The target is a NIPSNAP family containing protein, possibly a single domain of it: MRVFQLRTYTLKTPEAAAQYAEIWYAHITSLKAFHIQTHGVFQPLAHERQVIALVSYPENADVPALGAAYMSSDAFRADMAGFDIAMIEKVEETLLGALPASPLQ

The starting binder is a nanobody, numbered sequentially along its chain: QVKLEESGGGSVQAGGSLRLSCAASGHIQSINFMGWFRQVPGKEREGVARIFSLSDLIWYADSVRDRFTISQDNAKNTVYLQMNSLKLEDTAIYYCTLALATGGGTWEFYEVWGQGTQVTVSS

The predicted pose of the binder on its target:
């Protein structure tokens, strides 16, 4: 049973949010090498400075350790090249278990 | 509590070089950003360079790209700014900054600032 996580990134400007949304094309692929699946990436219709991603981790994953390993990787560095990472103002993370009726399991 | 100790500022003739250092002490989370801002009196602070602790992801302001090099020693929580080919326009107070996450289920970054070190470039 996979562990899900809703990730909400708040960027300092709408322009940085658009740039970060574009980076997620690469993140979707690079995350696979770490067994992290992306189920959706969104921009809130009422919040121009946010990017929201729903991801999942392997059962019993050490989520903080796996995230740190990904962020230490050459793939992450390549994805983020040229982007000022300090434009990420806040990251909100919520770990989720799928309910029995959930289409995502 | 986190503190920043800056060193390496001073005066130099145009075309010269200086190296700034900034050592952070206290409890420092592994996910952080260190770097420099600068301020010319009467103007707003501007970012100079930043480095991400985990991957050495580096950002430079366009005005310093190819002349300045940022690097880090994570074992010592220290960052360095090598400033080459200095111009009169580089004269400013340089502030070391450290952006730390607040922890918990939310990473809100707050910034710790050094006291600043003067860099003066003369003709």
């Amino acid at each position: 049973m996979r562990v899900f996580q809703l990730r909400t990134y708040t960027l300092k400007t709408p322009e940085a949010a658009a740039q970060y949304a574009e980076i997620w094309y690469a993140h979707i692929t690079s995350l696979k090498a770490f067994h992290i699946q992306t189920h959706g990436v969104f921009q809130p219709l009422a919040h121009e400075r946010q990017v929201i991603a729903l991801v999942s981790y392997p059962e019993n994953a050490d989520v903080p350790a796996l995230g740190a390993a990904y962020m230490s990787s050459d793939a992450f560095r390549a994805d983020m090249a040229g982007f000022d990472i300090a434009m990420i103002e806040k990251v909100e993370e919520t770990l989720l278990g799928a309910l029995p009726a959930s289409p995502l399991q | 509590q986190v503190k920043l100790e800056e060193s390496g500022g001073g005066s130099v003739q145009a075309g010269g070089s200086l190296r700034l250092s900034c050592a952070a002490s206290g409890h420092i989370q592994s996910i952080n950003f260190m770097g420099w801002f600068r301020q010319v009196p009467g103007k707003e602070r501007e970012g100079v360079a930043r480095i991400f602790s985990l991957s050495d992801l580096i950002w430079y302001a366009d005005s310093v790209r190819d002349r300045f090099t940022i690097s880090q020693d994570n074992a010592k929580n220290t960052v360095y700014l090598q400033m080459n080919s200095l111009k009169l326009e580089d004269t400013a107070i340089y502030y070391c900054t450290l952006a730390l996450a607040t922890g918990g289920g939310t990473w809100e970054f707050y910034e710790v600032w050094g006291q600043g070190t003067q860099v003066t470039v003369s003709s």

Every structure and binding outcome described here is a computational prediction, not a measurement.

The first mutant carries L54P in the binder's CDR2, where L54 rests against M71 in a target helix. When L54P is introduced, the predicted complex is tighter, and this mutant becomes the parent sequence. P54 keeps the M71 contact while its neighbors shift: the binder's S55 trades target S72 for F76, L57 reaches target R77, and F52 lets go of F76. Proline restricts the backbone, so it may hold the loop in a shape that suits this surface.

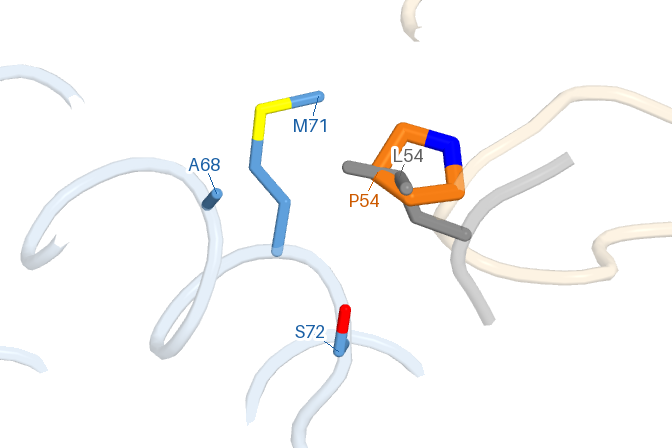
L54P near target A68, M71 and S72, with the old side chain in gray, the new one in orange and target residues in blue. Dashes in these pictures mark polar contacts in a single prediction; the discussion ignores those that don't recur across predictions.

F109Y adds a hydroxyl to a CDR3 ring that only grazes target I88 and E89. This mutation is predicted to weaken binding greatly, and F109 stays. The mutant cannot be placed reliably on the target, a result that so light a contact does not explain.

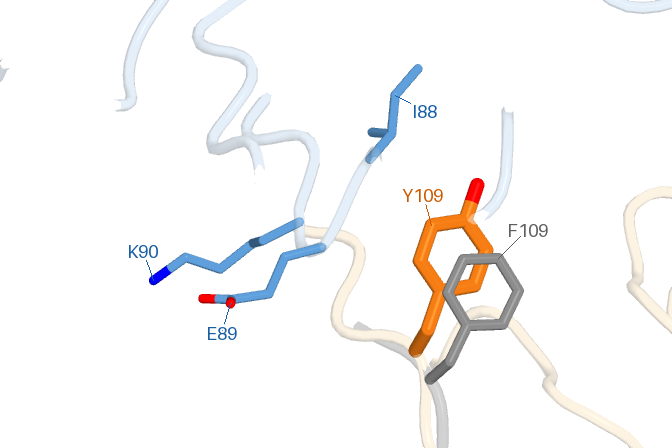
F109Y beside target I88, E89 and K90.

In CDR2, W59H replaces a tryptophan lying against D84, an acidic residue in a target loop. The change helps predicted binding greatly and joins the parent sequence. H59 still lies against D84 and also hydrogen bonds to it, although the binder's E108 loses contact with target K90. A small, polar ring is plausibly a better partner for a carboxylate than a bulky, largely nonpolar one.

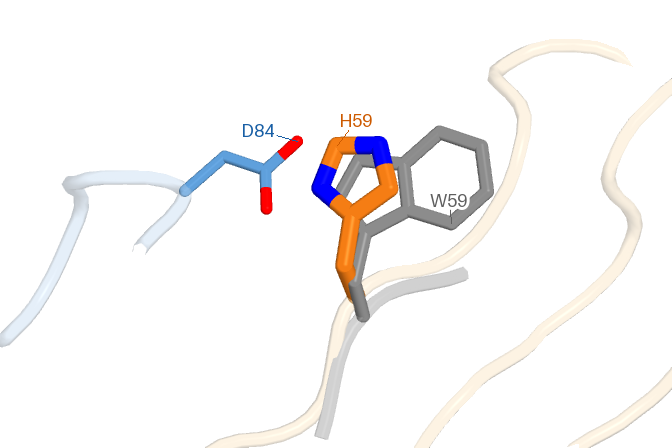
W59H next to target D84.

The next mutant combines I31L in CDR1 with R50Y in CDR2. I31 touches target M71, and R50 forms a salt bridge with target D84. With both introduced, the modelled complex is tighter, and both enter the parent sequence. L31 only brushes M71. Y50 hydrogen bonds to D84, lies along target D84, I85 and A86, and hydrogen bonds to the backbone of I85 and A86. This broader fit may outweigh the lost salt bridge, but neither mutation is tested alone, so the credit cannot be assigned.

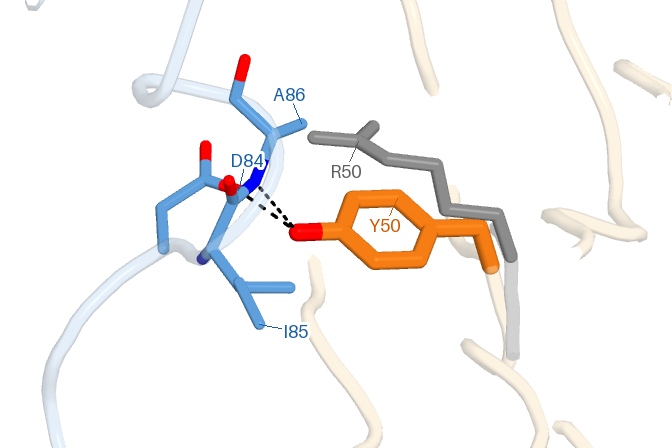
R50Y with target D84, I85 and A86.

F52M and W107L each remove an aromatic ring. In CDR2, F52 contacts target M71 and I85. In CDR3, W107 now spreads across target I85, I88, K90 and V91 and hydrogen bonds to the I88 backbone. The pair is predicted to weaken binding severely and is dropped. No dependable complex emerges. Leucine can offer neither tryptophan's broad face nor its ring NH, though either mutation could be responsible.

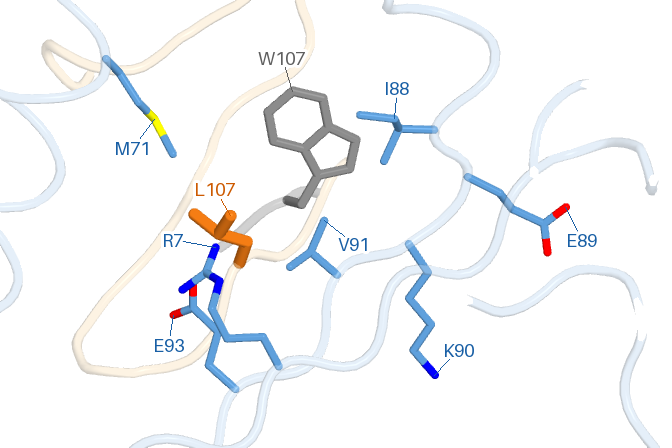
W107L among target R7, M71, I88, E89, K90, V91 and E93.

Another mutant pairs W107L with P54I, changing both the tryptophan over target I85, I88, K90 and V91 and the proline against M71. The combination badly hurts computed binding, so the parent sequence stands. The binder's position is uncertain, and the effects of altering CDR2 and CDR3 cannot be separated here.

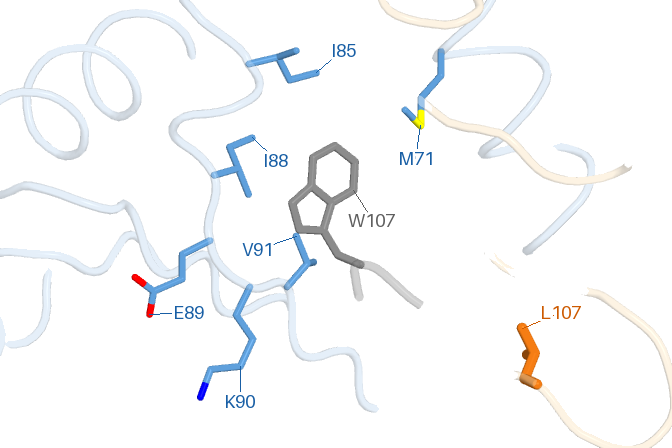
W107L laid onto the parent's pose, with target M71, I85 and I88 through V91.

H59W puts tryptophan back in place of the histidine, which in the current parent sequence touches target D84 without the earlier hydrogen bond. When it is introduced, the predicted complex is much weaker, and H59 is kept. W59 still touches D84, but the binder's Y50 and W107 lose their hydrogen bonds to the target backbone at I85 and I88, respectively. The larger ring may nudge the binder out of alignment, which would make histidine's size as important as its polarity.

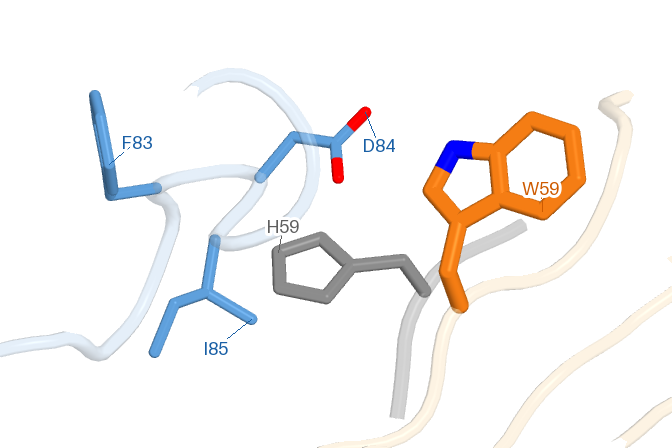
H59W beside target F83, D84 and I85.

P54I is next combined with I58T, both in CDR2. P54 meets target M71, whereas I58 has no lasting contact with the target. Together they are expected to weaken binding sharply, and neither is adopted. With no trustworthy structure for the complex, the part played by T58 is unknown.

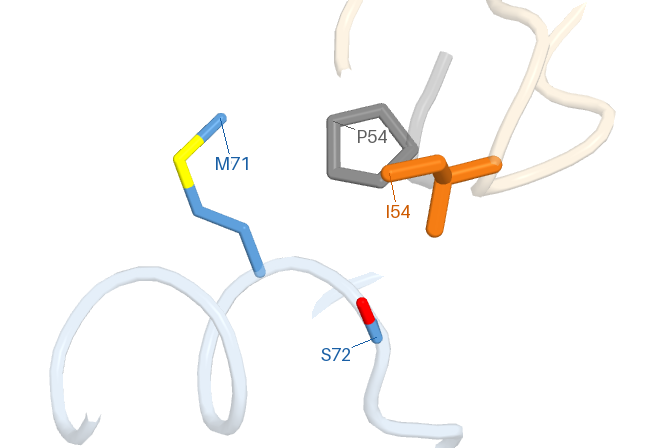
P54I superimposed on the parent's pose, near target M71 and S72.

P54I alone tests the proline against target M71 with nothing else altered. The change strongly hurts predicted binding and is discarded. Again the binder finds no well-defined position, so this mutation could by itself account for both double mutants containing it. Isoleucine is hydrophobic enough for a methionine partner, but it probably cannot hold the backbone as proline does.

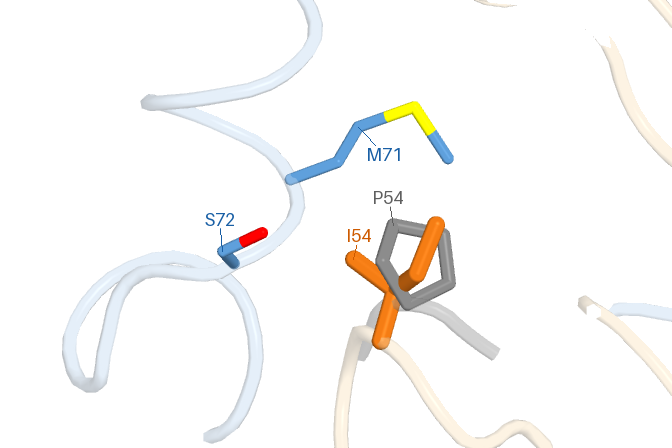
P54I alone, overlaid on the parent's pose beside target M71 and S72.

The following mutant joins H59W, at the contact with target D84, to E108R, which reverses the charge of a CDR3 residue that now has no regular target partner. When both are introduced, the computed complex is far weaker, and the parent sequence is unchanged. H59W alone still yields a defined complex and this pair does not, suggesting that E108R adds a cost of its own.

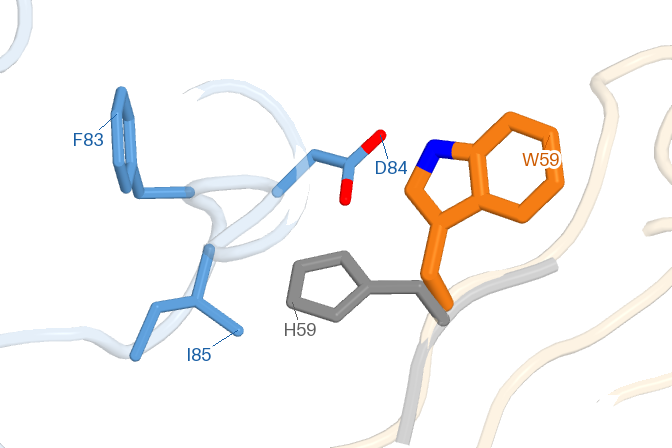
H59W laid onto the parent's pose, with target F83, D84 and I85.

H59W with W107L enlarges the binder's ring at target D84 and shrinks the side chain covering I85, I88, K90 and V91. These mutations are predicted to weaken binding greatly and are left behind. The binding arrangement becomes uncertain, unlike with H59W alone. That hints that W107 helps anchor the binder, although W107L is never examined by itself.

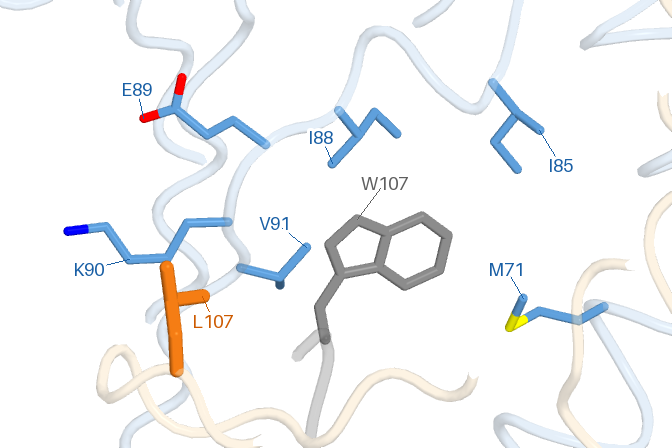
W107L overlaid on the parent's pose, near target M71, I85 and I88 through V91.

P54I with H59W alters the CDR2 contacts to target M71 and D84 at once. The double change hurts modelled binding severely and is not retained. No reliable complex is found. Each mutation is unfavorable alone, and there is no sign that one compensates for the other.

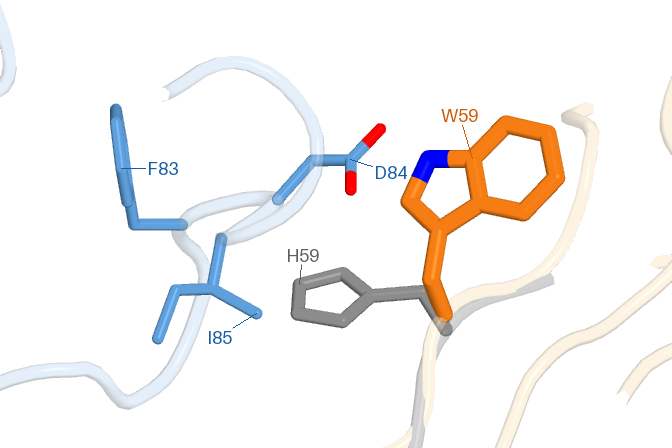
H59W superimposed on the parent's pose, beside target F83, D84 and I85.

F52M on its own replaces the binder's ring that spans target M71 and I85. When it is introduced, the predicted complex is much weaker, so F52 remains. The mutant has no clear placement on the target. Methionine is also nonpolar, but its slender, flexible chain probably fills the space between these residues less well than a flat, rigid ring.

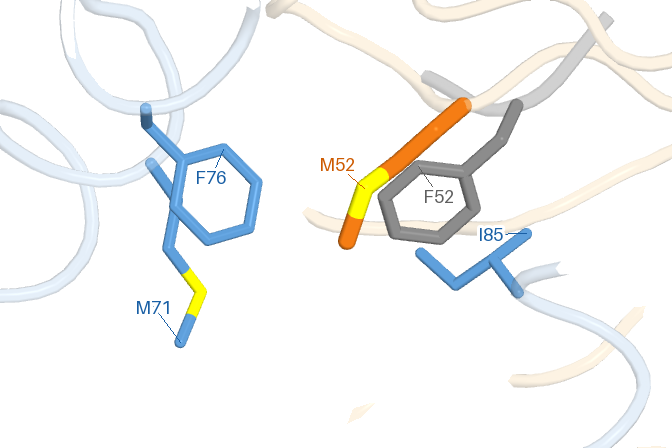
F52M with target M71, F76 and I85.

E108R alone changes the CDR3 glutamate that makes no sustained contact with the target. This mutation is predicted to weaken binding sharply and is set aside. The complex is poorly defined, and the parent's contacts do not say why. Repulsion from target K90, which E108 touches in the starting design, is one possibility.

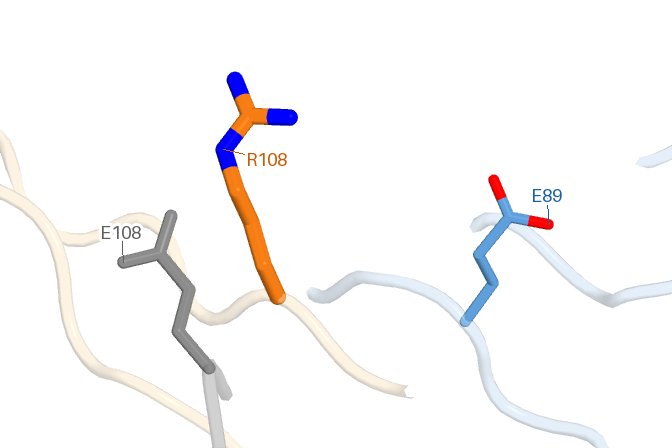
E108R near target E89.

P54M offers target M71 a long, flexible side chain in place of the binder's proline. The change greatly hurts expected binding, and P54 is kept. This mutant also lacks a dependable placement. Leucine, isoleucine and methionine are all nonpolar, yet each fares worse than proline here, which points to loop shape as the likely advantage.

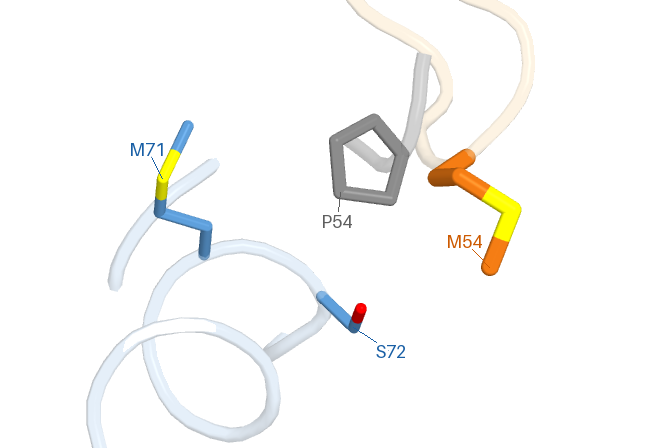
P54M laid onto the parent's pose, near target M71 and S72.

In CDR1, F33L shrinks a side chain that touches I85 and A86 on a helical stretch of the target. When it is introduced, the modelled complex is far weaker, and the parent sequence keeps F33. L33 reaches A86 but not I85, and the binder's Y50 loses its hydrogen bonds to the backbone of both. The phenylalanine ring therefore seems to cover I85 while also helping to position Y50.

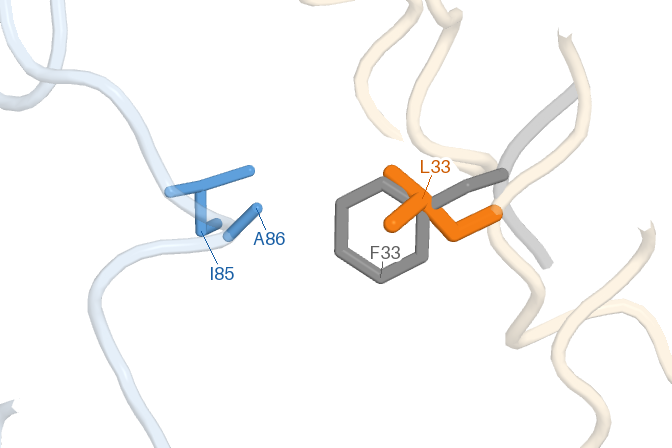
F33L against target I85 and A86.

L57I moves the branch point of a CDR2 side chain nestled against target R77, M80 and I85. The mutation is predicted to weaken binding greatly and is not carried forward. I57 keeps M80 and I85 but exchanges R77 for F76, and the binder's D56 loses its backbone hydrogen bond to R77. W107 gains a backbone-to-backbone hydrogen bond with target V91, apparently too little to compensate. Branching closer to the backbone may disturb how CDR2 sits against R77.

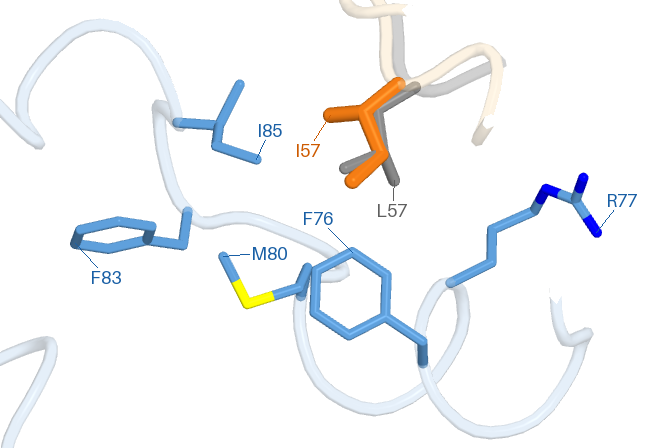
L57I among target F76, R77, M80, F83 and I85.

Y50P and W107F come together in another mutant. The binder's Y50 lies along and hydrogen bonds with target D84 through A86, while W107 covers I85, I88, K90 and V91 and bonds to the I88 backbone. The paired change badly hurts predicted binding, and both original residues stay. No convincing complex forms in the model. Neither new side chain can donate a hydrogen bond, and proline may also distort the binder's backbone, but the individual contributions are unknown.

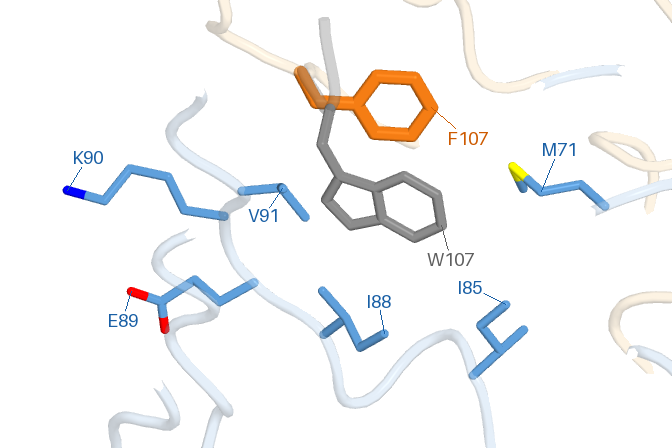
W107F overlaid on the parent's pose, with target M71, I85 and I88 through V91.

S55F and D56N alter adjacent CDR2 residues. S55 hydrogen bonds to the backbone of target M71 and touches F76, and both S55 and D56 use their own backbones to hydrogen bond with target R77. When the two mutations are introduced, the computed complex is much weaker, and they are rejected. F55 keeps the R77 bond and leans on target A68 and M71, but loses the M71 hydrogen bond and the F76 contact. N56 only skims R77, while the binder's P54 and L57 part from M71 and M80, respectively. The bulky ring may lift the loop, and losing a negative charge near R77 may add to the cost.

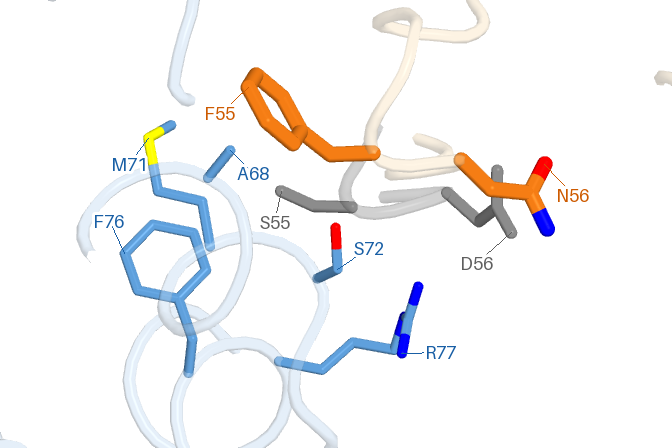
S55F and D56N with target A68, M71, S72, F76 and R77.

The best design overall carries I31L, R50Y, L54P and W59H. It has a confidently modelled interface and is predicted to bind far better than the starting nanobody.

Its sequence is: QVKLEESGGGSVQAGGSLRLSCAASGHIQSLNFMGWFRQVPGKEREGVAYIFSPSDLIHYADSVRDRFTISQDNAKNTVYLQMNSLKLEDTAIYYCTLALATGGGTWEFYEVWGQGTQVTVSS

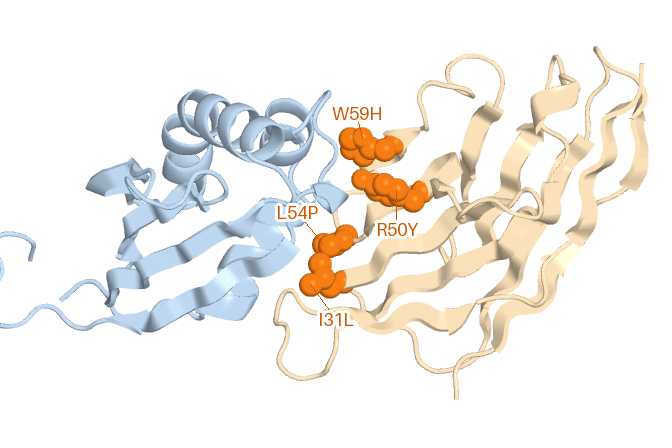
The final complex, with the target in pale blue, the binder in pale orange and side chains that differ from the start as orange spheres.

The predictions favor a binder that covers the target's nonpolar M71, F76, M80 and I85 with closely fitted side chains and places hydrogen bonds around them. On the M71 side, that means an aromatic ring at binder position 52, proline at 54 and leucine at 57, with the small S55 and acidic D56 holding the loop against R77. Along target D84 through A86, they favor phenylalanine at 33, a compact histidine at 59 and tyrosine at 50, although the tyrosine's gain is seen only together with I31L. Toward target I88, K90 and V91, W107 supplies a broad surface and a hydrogen bond, and every mutant that replaces it fares poorly, always alongside another mutation.

The predictions disfavor replacing the interface rings with aliphatic side chains, giving up the proline, or adding bulk at 59 and probably at 55. They also caution against assuming that a mutation is safe because it is conservative or peripheral: L57I, F109Y and E108R each carry a large predicted cost.